Designing an antibody against ribosome-binding factor A

An arginine on a short loop marks this site on ribosome-binding factor A from Clostridia, close to a helical stretch bearing a phenylalanine and several lysines. The binder is an antibody Fv, made of heavy-chain and light-chain variable domains. All structures and binding outcomes here are computed predictions, and none comes from an assay.

Target sequence: MNNYKQGRVNEEVKRALSNIIREIKDPRVPSLISVAAAKVSADLKYATIYVSVLGTYDEKELMKGLKAAKGFLRKRLGEVMQMRAVPELTFEIDRSAETGARINELLKGLDK

Starting design: VH: QVQLQQSDAELVKPGASVKISCKASGYLSNVLEMHWVKQKPEQGLEWIGYISHGDGDTKYNEKFKGKATLTADKSSSTAYMQLNSLTSEDSAVYFCKMLIPLYWGQGTTLTVSS VL: DIVMTQSQKFMSTSLGNRVSVTCKASQNIGDNLAWFQQKPGQSPKTLIYSASIRSSGVPDRFTGSGSGTDFTLTINNVQSEDLAEYFCQQTKSYPLTFGGGTKLEIK

Backbone model:
């Protein structure tokens, strides 16, 4: 699979899950959760979904909530994208915003 | 079809224990978390807790700690709730349910004869 | 614990009318609210989640509204099969809690 086809699949999965992820109403999953990126394997069997959360959250509880919702998310993804074979989902937390804030604090000479 | 199938109604004596089962079918068999709810006509609905099949993670409503024990068998997509030291106050309909998606089992009626 | 209050325990109406069932949370829960319908002798059925999103297969005469602490389930054009008890549930915090229920009678 060339880079253009792979990038298009990644963006389509990201877009679909960005809408679907807001349907999760679970104490462990913050309402202001978003999909920062999706990385679908070349064989389309696996996808890593990078999530971003605005505000404070418990990382261990968030991962438990997303794991509990995995079956629901796969079903909805298959329906929205009209896929017969839906990739298995793995979740990771996008830390780019958190990393940026920490760097800014170090440059100011502040510690948390 | 997609279903949560619970075990049959139970009639038991005070002081005994009972174990209620809930089996997920269809795509719900891949949803590895089960919640339990107690319903009494005059007291409404009360959340008991959840069990995660994958890692055995549990969370209980403080009110039901010591009363209920949640377990699961991942290979059969079946969750269990054991209720101990039964009294007439435990007579109720018990539901399994999923939070994501929101599905309910058919309920299991427990009658504790006093 | 978040207390969910349904102030009217019973409501009576006629076919074709519009009825509103209310639910109040003891603290801000955003849109973390679901509505269930339970017909006599049956298990609950999900009508609305996320305060306003209808579950699959639910007629569009059922609508959910509100956010924060005050929520409403509105049933337009009430039908005979709407004879049921209606419950709200919050999904913001553990323990998950339910409203006391509102029984709807159809004349």
């Amino acid at each position: 699979m060339n880079n253009y086809k792979q990038g298009r699949v990644n963006e389509e999965v990201k877009r679909a899950l960005s809408n679907i992820i807001r349907e999760i109403k679970d104490p462990r999953v913050p309402s202001l959760i978003s999909v920062a990126a999706a990385k679908v394997s070349a064989d389309l069997k696996y996808a890593t979904i990078y999530v971003s959360v605005l505000g404070t959250y418990d990382e261990k509880e968030l991962m438990k909530g997303l794991k509990a919702a995995k079956g629901f998310l796969r079903k909805r993804l298959g329906e929205v994208m009209q896929m017969r074979a839906v990739p298995e989902l793995t979740f990771e937390i996008d830390r780019s915003a958190e990393t940026g804030a920490r760097i800014n604090e170090l440059l100011k000479g502040l510690d948390k | 079809q997609v279903q949560l199938q619970q075990s049959d109604a139970e009639l038991v004596k005070p002081g005994a224990s009972v174990k209620i089962s809930c089996k997920a079918s269809g795509y719900l068999s891949n949803v590895l978390e089960m919640h339990w709810v107690k319903q009494k006509p005059e007291q409404g609905l009360e959340w008991i807790g959840y069990i995660s099949h994958g890692d055995g993670d549990t969370k209980y409503n403080e009110k039901f700690k010591g009363k209920a024990t949640l377990t699961a068998d991942k290979s059969s997509s079946t969750a269990y709730m054991q209720l101990n030291s039964l009294t007439s106050e435990d007579s109720a309909v018990y539901f399994c349910k999923m939070l994501i998606p929101l599905y309910w089992g058919q309920g299991t009626t427990l009658t504790v004869s006093s | 614990d978040i207390v969910m209050t349904q102030s009217q325990k019973f409501m009576s109406t006629s076919l074709g009318n519009r009825v509103s069932v209310t639910c109040k949370a003891s603290q801000n829960i955003g849109d973390n609210l679901a509505w269930f319908q339970q017909k006599p002798g049956q298990s609950p059925k999900t009508l609305i989640y996320s305060a306003s999103i209808r579950s699959s297969g639910v007629p569009d005469r059922f609508t959910g509204s509100g956010s924060g602490t005050d929520f409403t389930l509105t049933i337009n054009n009430v039908q005979s099969e709407d004879l049921a008890e209606y419950f709200c549930q919050q999904t913001k915090s553990y323990p998950l809690t339910f409203g006391g229920g509102t029984k709807l009678e159809i004349k």

Numbering runs sequentially along each chain, without an antibody numbering scheme. At the start, the target's Arg28 meets heavy-chain Glu33, heavy-chain Tyr50 and light-chain Tyr94. The target's Lys25 pairs with light-chain Asp31, while heavy-chain Ile100 and Pro101 lie against the target's Phe72. Each candidate carries one or more swaps and is compared with the template, the best design so far.

Problem. How does swapping light-chain Thr91 to Ser affect the bound state?

Solution. It is predicted to be greatly destabilised. Thr91, in CDR-L3, rests against the target's Lys25, whereas the serine candidate has no dependable docked arrangement. Serine keeps the hydroxyl but lacks the methyl group, so it may be too small to support the lysine.

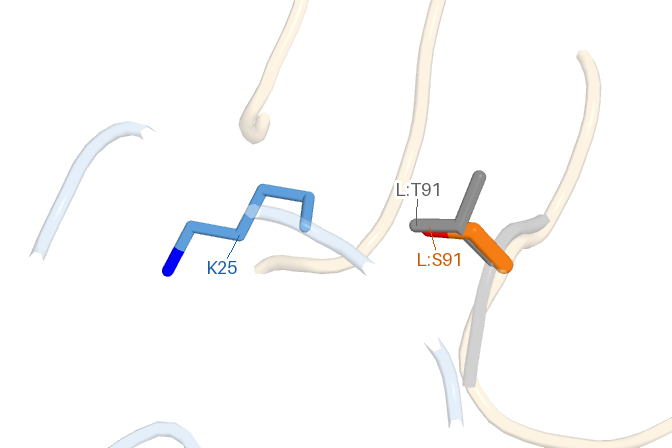
Light-chain Thr91 to Ser by target Lys25, overlaid on the template's pose, with the old side chain gray, the new one orange and target residues blue. Dashes in these pictures mark polar contacts in a single prediction; some don't hold up in repeat predictions, and the text doesn't count them.

Problem. With heavy-chain Tyr50 to Trp and light-chain Tyr49 to Arg, would binding suffer?

Solution. Yes, predicted binding suffers badly. Heavy-chain Tyr50, in CDR-H2, lies against the target's Arg28 and hydrogen-bonds to it, and light-chain Tyr49, in the framework, does likewise with the target's Glu23. The candidate finds no convincing pose, and the two swaps cannot be judged separately.

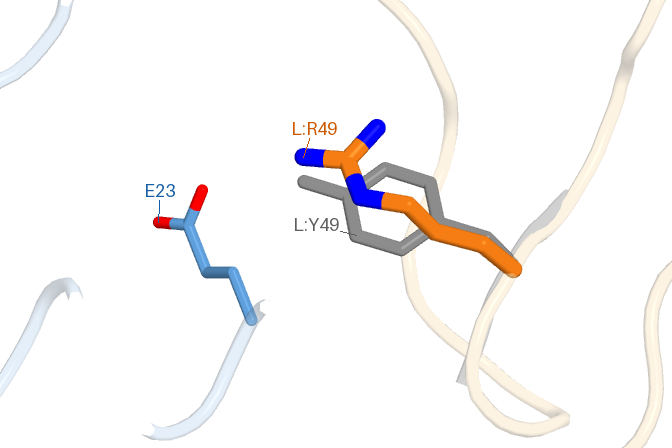
Light-chain Tyr49 to Arg by target Glu23, overlaid on the template's pose.

Problem. Would combining light-chain Asn32 to Ser with light-chain Thr91 to Phe give a better binder?

Solution. No, the prediction is for a much worse one. Asn32, in CDR-L1, only grazes the target's Lys25, while Thr91 sits against it. After the swaps, the antibody's placement is uncertain. A phenyl ring may crowd the lysine, though the serine could also contribute.

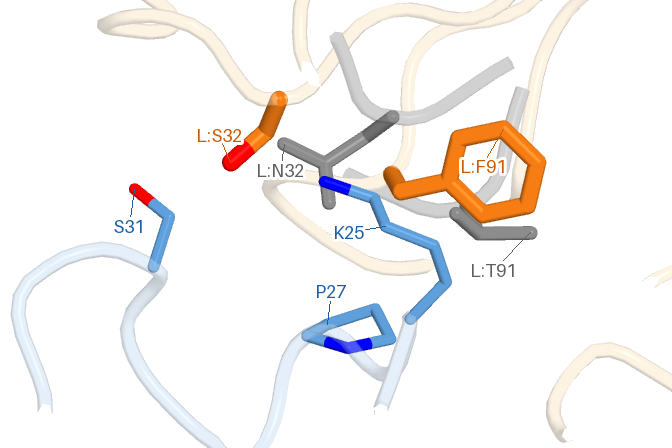
Light-chain Thr91 to Phe and Asn32 to Ser, with target Lys25, Pro27 and Ser31.

Problem. Is complex formation favoured or disfavoured by light-chain Tyr94 to Trp?

Solution. It is predicted to be favoured, and this candidate becomes the template. Both rings, in CDR-L3, cover the target's Pro27 and Arg28. The tyrosine's hydrogen bond to Arg28 disappears, as does the contact between heavy-chain Ile100 and the target's Asp26. The broader indole probably compensates, since aromatic faces pack well against proline rings and arginine side chains.

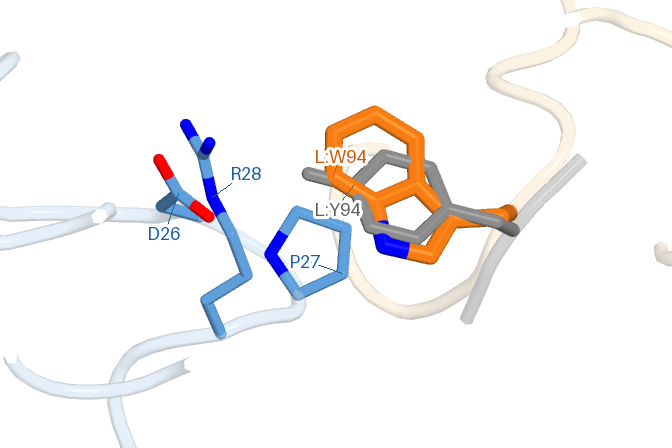
Light-chain Tyr94 to Trp, with target Asp26, Pro27 and Arg28.

Problem. What is the verdict on heavy-chain Tyr27 to Asp together with heavy-chain Asp57 to Glu?

Solution. Unfavourable, as predicted binding goes down. In the current template, Tyr27 of CDR-H1 lies on the target's Gly71 and hydrogen-bonds to its backbone, while aspartate makes no lasting contact. Glu57, in CDR-H2, keeps the salt bridge to the target's Lys64 but brings its charge near the target's Glu61. That repulsion is a plausible cost, although neither swap is tested alone.

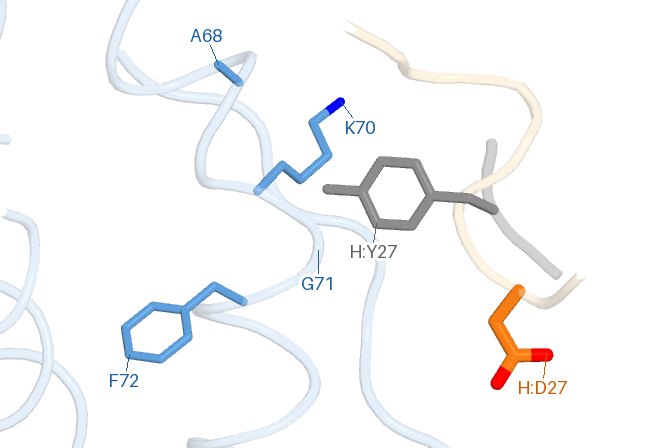
Heavy-chain Tyr27 to Asp, with target Ala68, Lys70, Gly71 and Phe72.

Problem. Which way does binding move with light-chain Tyr49 to Met and light-chain Ser50 to Ala?

Solution. Predicted binding stays about flat, and the template is kept. Methionine gives up the tyrosine's hydrogen bond to the target's Glu23 and its packing there and on the target's Phe72. Alanine, in CDR-L2, touches the target's Lys25 as serine does. Meanwhile, heavy-chain Leu28 gains contact with the target's Gly71 as heavy-chain Tyr27 loses its hydrogen bond there. Tyr49 appears replaceable, at least in this pairing.

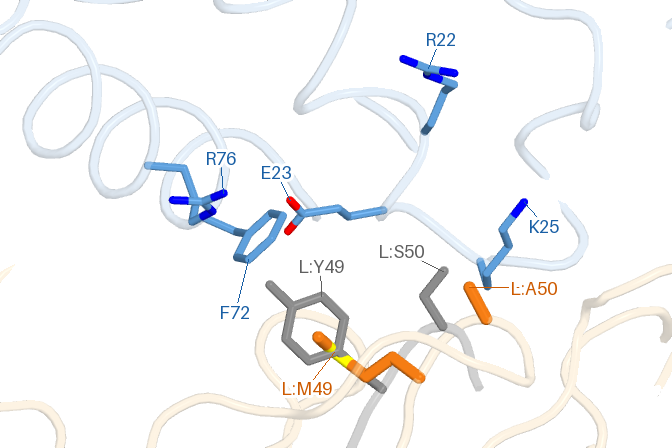
Light-chain Tyr49 to Met and Ser50 to Ala, with target Glu23, Lys25 and Phe72.

Problem. What does heavy-chain Asp57 to Tyr do to the bound state?

Solution. The bound state is strongly destabilised in the prediction. Asp57 forms a salt bridge with the target's Lys64, which a neutral tyrosine cannot do. The antibody docks differently, with the new ring against the target's Arg84, suggesting that the charge pair helps hold the original orientation.

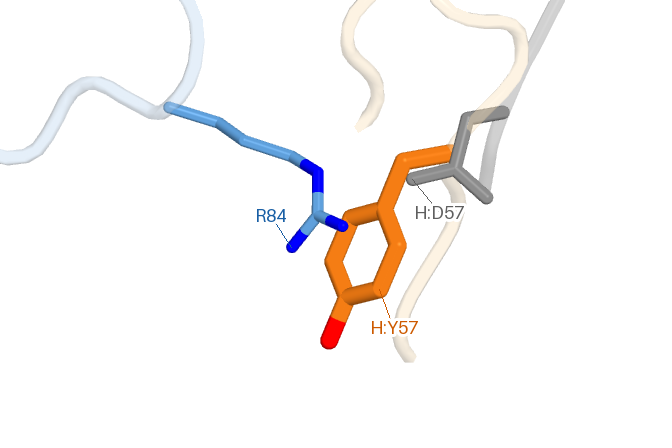
Heavy-chain Asp57 to Tyr by target Arg84, with the template overlaid on the candidate's pose.

Problem. If heavy-chain Glu33 to Asp were made, would binding suffer?

Solution. No, it is expected to hold roughly steady, so Glu33 stays. Either acid at this CDR-H1 position forms a salt bridge with the target's Arg28 and touches its Ala68, despite the like charge of its Asp26 nearby. Hydrogen bonds from heavy-chain Tyr27 and light-chain Thr91 to the target backbone lapse, along with heavy-chain Val31's contact with the target's Lys70. Charge seems to matter more here than exact length.

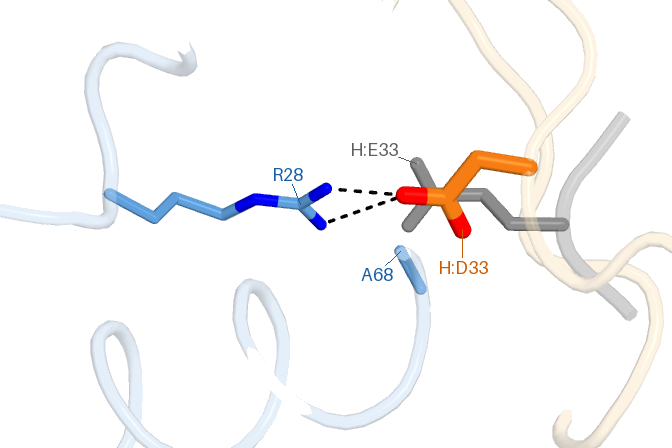
Heavy-chain Glu33 to Asp, with target Arg28 and Ala68.

Problem. Would light-chain Ser50 to Gln make a better binder than the template?

Solution. No, it makes a worse predicted binder. Glutamine still touches the target's Lys25, but neighbouring light-chain Ile53 loses its hold on the target's Glu23. Since alanine is tolerated in the earlier pairing, this spot probably suits a small side chain.

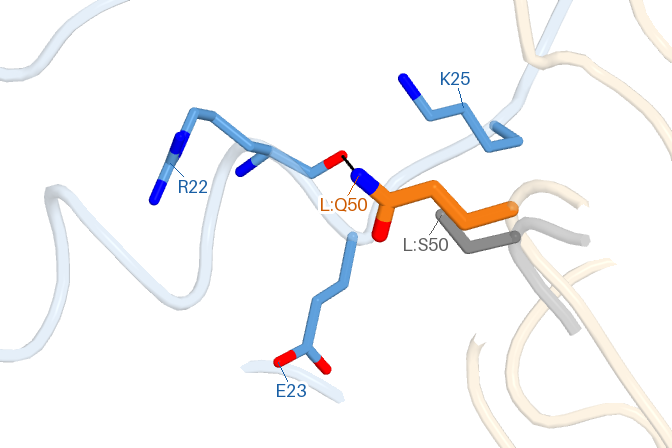
Light-chain Ser50 to Gln, with target Arg22, Glu23 and Lys25.

Problem. Does heavy-chain Ile100 to Thr favour or disfavour complex formation?

Solution. Neither, as predicted formation is essentially unaffected and the template stands. Both side chains reach from CDR-H3 into the nonpolar patch formed by the target's Ile24, Ala69 and Phe72. Threonine is branched like isoleucine and has a methyl group, which may be enough to preserve the fit.

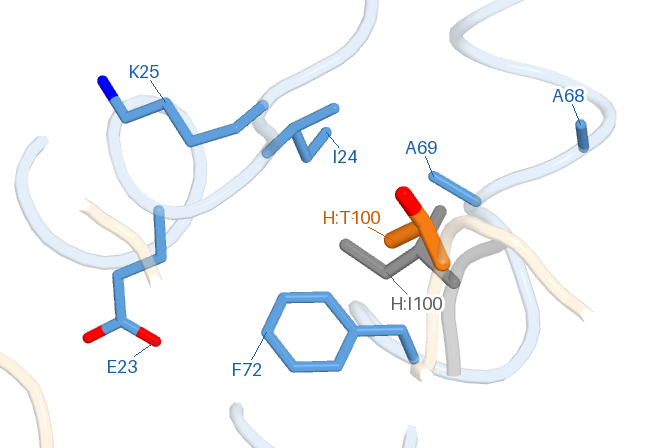
Heavy-chain Ile100 to Thr, with target Ile24, Ala69 and Phe72.

Problem. What verdict does heavy-chain Tyr50 to Asn earn?

Solution. Very unfavourable, with predicted binding falling steeply and no reliable pose. Tyrosine offers the target's Arg28 both a ring and a hydrogen bond. Asparagine can form hydrogen bonds too, but probably lacks the reach and shape to do the same job.

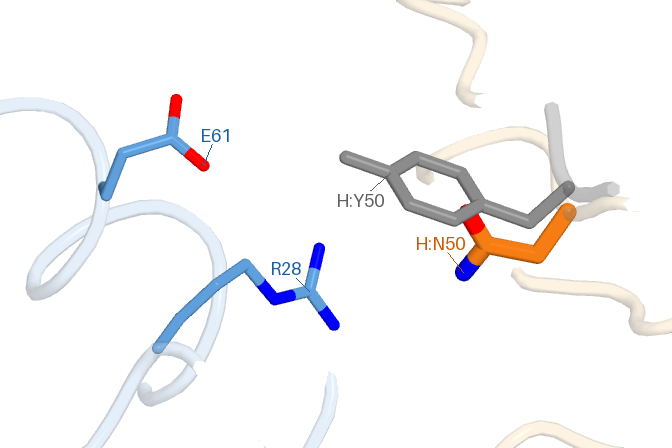
Heavy-chain Tyr50 to Asn by target Arg28 and Glu61, overlaid on the template's pose.

Problem. In which direction does light-chain Thr91 to Asn move binding?

Solution. The predicted level scarcely moves, and Thr91 is retained. In this template, threonine both touches the target's Lys25 and hydrogen-bonds to its backbone, and asparagine does the same. Farther off, heavy-chain Tyr27 loses its hydrogen bond to the target's Gly71, and heavy-chain Val31 leaves the target's Lys70. A medium-sized polar residue seems to suit position 91, although serine and phenylalanine are tested only in the starting design.

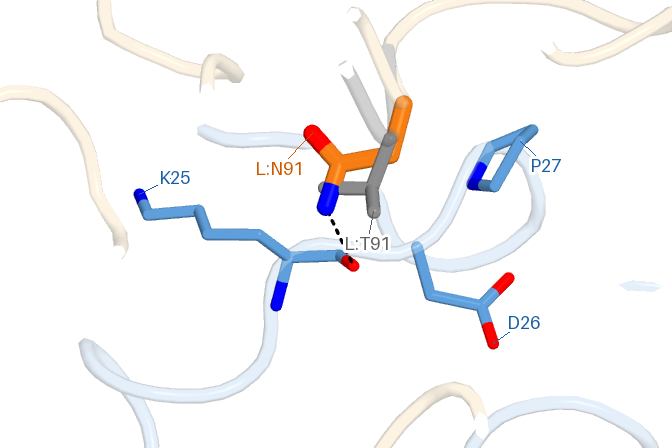
Light-chain Thr91 to Asn, with target Lys25, Asp26 and Pro27.

Problem. How would you characterise the effect of heavy-chain Glu33 to Lys on the bound state?

Solution. Severe destabilisation is predicted, and the candidate has no well-defined pose. Lysine might have suited the target's Asp26, but it replaces the acidic partner of the target's Arg28 with another positive charge. Losing that salt bridge probably outweighs any relief.

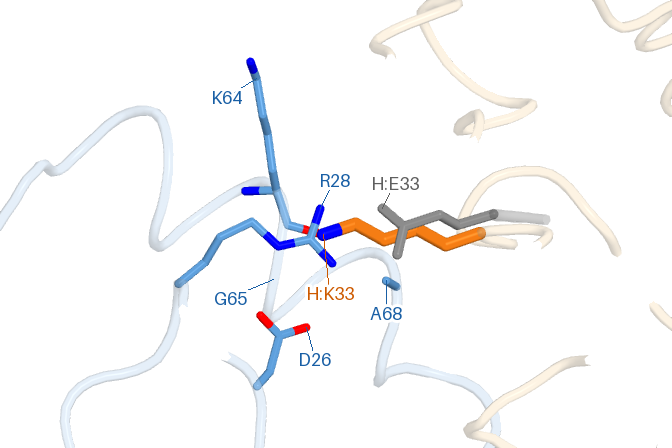
Heavy-chain Glu33 to Lys by target Asp26, Arg28 and Ala68, overlaid on the template's pose.

Problem. Would binding suffer from heavy-chain Tyr27 to Asn?

Solution. No, computed binding is about the same, and the template is unchanged. The tyrosine's packing and hydrogen bond at the target's Gly71 give way to a faint brush with its Arg74, and heavy-chain Val31 parts from the target's Lys70. This edge of the interface appears to contribute little.

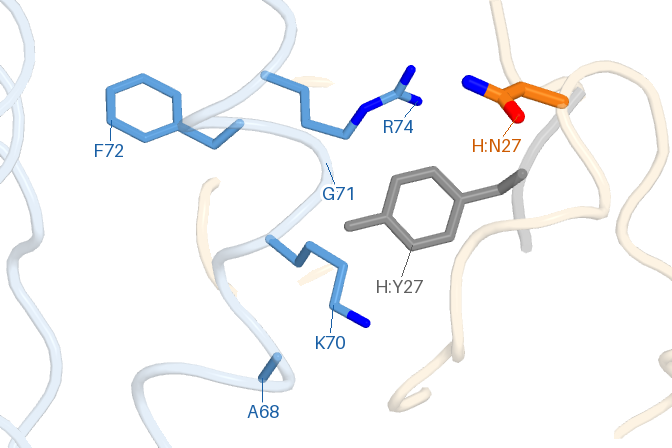
Heavy-chain Tyr27 to Asn, with target Lys70, Gly71 and Arg74.

Problem. Would heavy-chain Glu33 to Tyr plus heavy-chain Tyr50 to Trp yield a better binder?

Solution. No, a far worse binder is predicted, with no trustworthy docking. The swaps remove the salt bridge to the target's Arg28 and the hydroxyl that hydrogen-bonds to it, while adding bulk. Either could be responsible, as Trp50 is never tested alone.

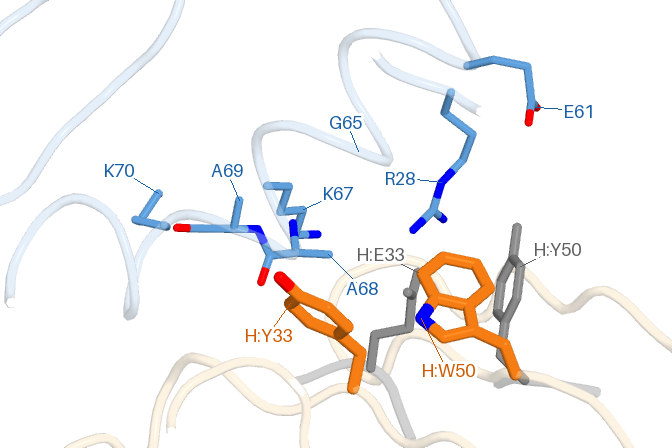
Heavy-chain Glu33 to Tyr and Tyr50 to Trp by target Arg28 and Ala68, overlaid on the template's pose.

Problem. Is complex formation helped or hindered by heavy-chain Leu99 to Val?

Solution. It is heavily disfavoured in the prediction. Leu99, in CDR-H3, leans on the target's Asp26, and the valine candidate settles into no clear pose. That contact hardly explains so large a loss, though a shorter side chain branched near the backbone might leave a gap or reshape the loop.

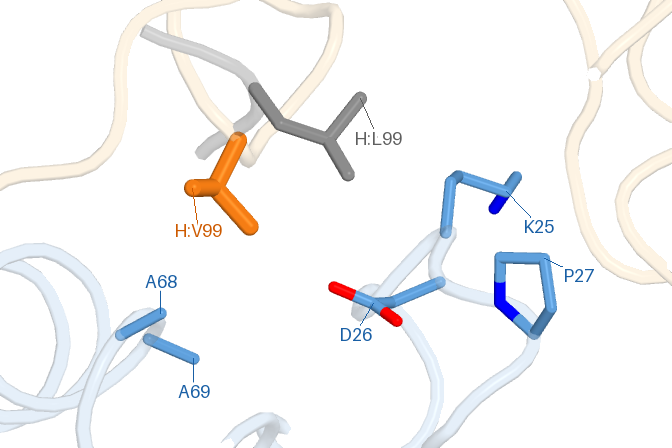
Heavy-chain Leu99 to Val, with target Lys25, Asp26 and Pro27.

Problem. How would you judge heavy-chain Asn30 to Asp together with heavy-chain Ile100 to Met?

Solution. Favourable, as predicted binding goes up, and both swaps enter the template. Asn30, in CDR-H1, makes a backbone hydrogen bond with the target's Lys67, which aspartate only brushes. Met100 meets the same target residues as isoleucine, namely Ile24, Ala69 and Phe72, while light-chain Tyr49 stops packing against the target's Glu23. These contacts do not explain the gain. Flexible methionine may fit the patch better, or aspartate may suit the lysine-rich helix, but neither can be credited alone.

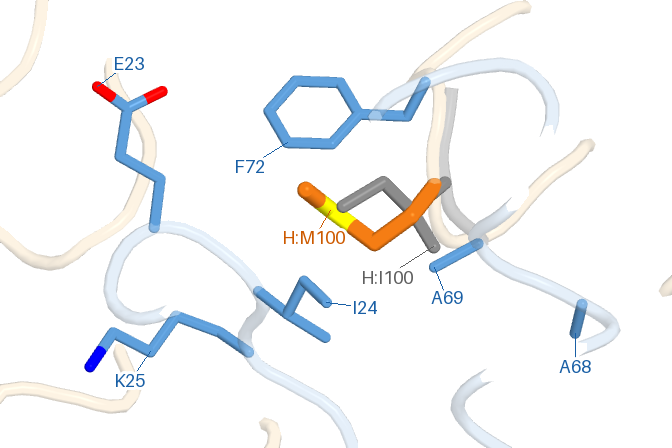
Heavy-chain Ile100 to Met, with target Ile24, Ala69 and Phe72.

The best design overall carries light-chain Tyr94 to Trp, heavy-chain Asn30 to Asp and heavy-chain Ile100 to Met. It is predicted to bind far better than the starting design, with a confidently modelled interface.

Final design: VH: QVQLQQSDAELVKPGASVKISCKASGYLSDVLEMHWVKQKPEQGLEWIGYISHGDGDTKYNEKFKGKATLTADKSSSTAYMQLNSLTSEDSAVYFCKMLMPLYWGQGTTLTVSS VL: DIVMTQSQKFMSTSLGNRVSVTCKASQNIGDNLAWFQQKPGQSPKTLIYSASIRSSGVPDRFTGSGSGTDFTLTINNVQSEDLAEYFCQQTKSWPLTFGGGTKLEIK

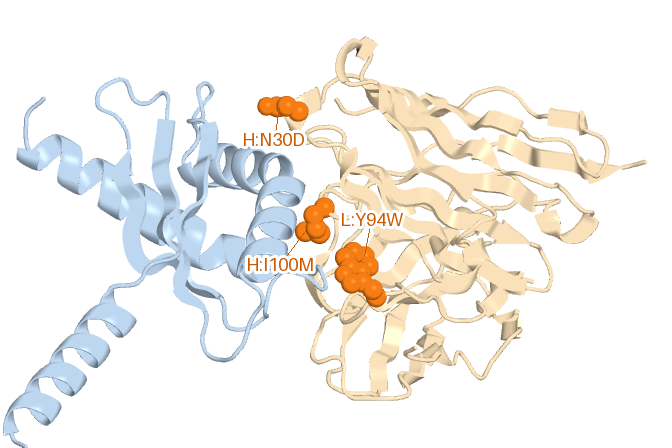
The whole final complex, with the target pale blue, the binder pale orange and side chains that differ from the start as orange spheres.

The predictions favour a binder that surrounds the target's Arg28 with an acid at heavy-chain 33, tyrosine at heavy-chain 50 and tryptophan at light-chain 94, which also covers the target's Pro27. They favour aspartate at heavy-chain 57 for the target's Lys64, and leucine at heavy-chain 99 against the target's Asp26. Around the target's Lys25, they prefer threonine or asparagine at light-chain 91 and a small residue at light-chain 50, alongside the untested salt bridge from light-chain Asp31. The target's patch of Ile24, Ala69 and Phe72 accepts isoleucine, threonine or methionine at heavy-chain 100, with methionine preferred in combination with heavy-chain Asp30. Heavy-chain 27 and light-chain 49 appear more forgiving.

The predictions argue against reversing the charge at heavy-chain 33, replacing the acid at heavy-chain 57 with an aromatic ring, enlarging light-chain 50, or shrinking heavy-chain Tyr50, heavy-chain Leu99 or light-chain Thr91.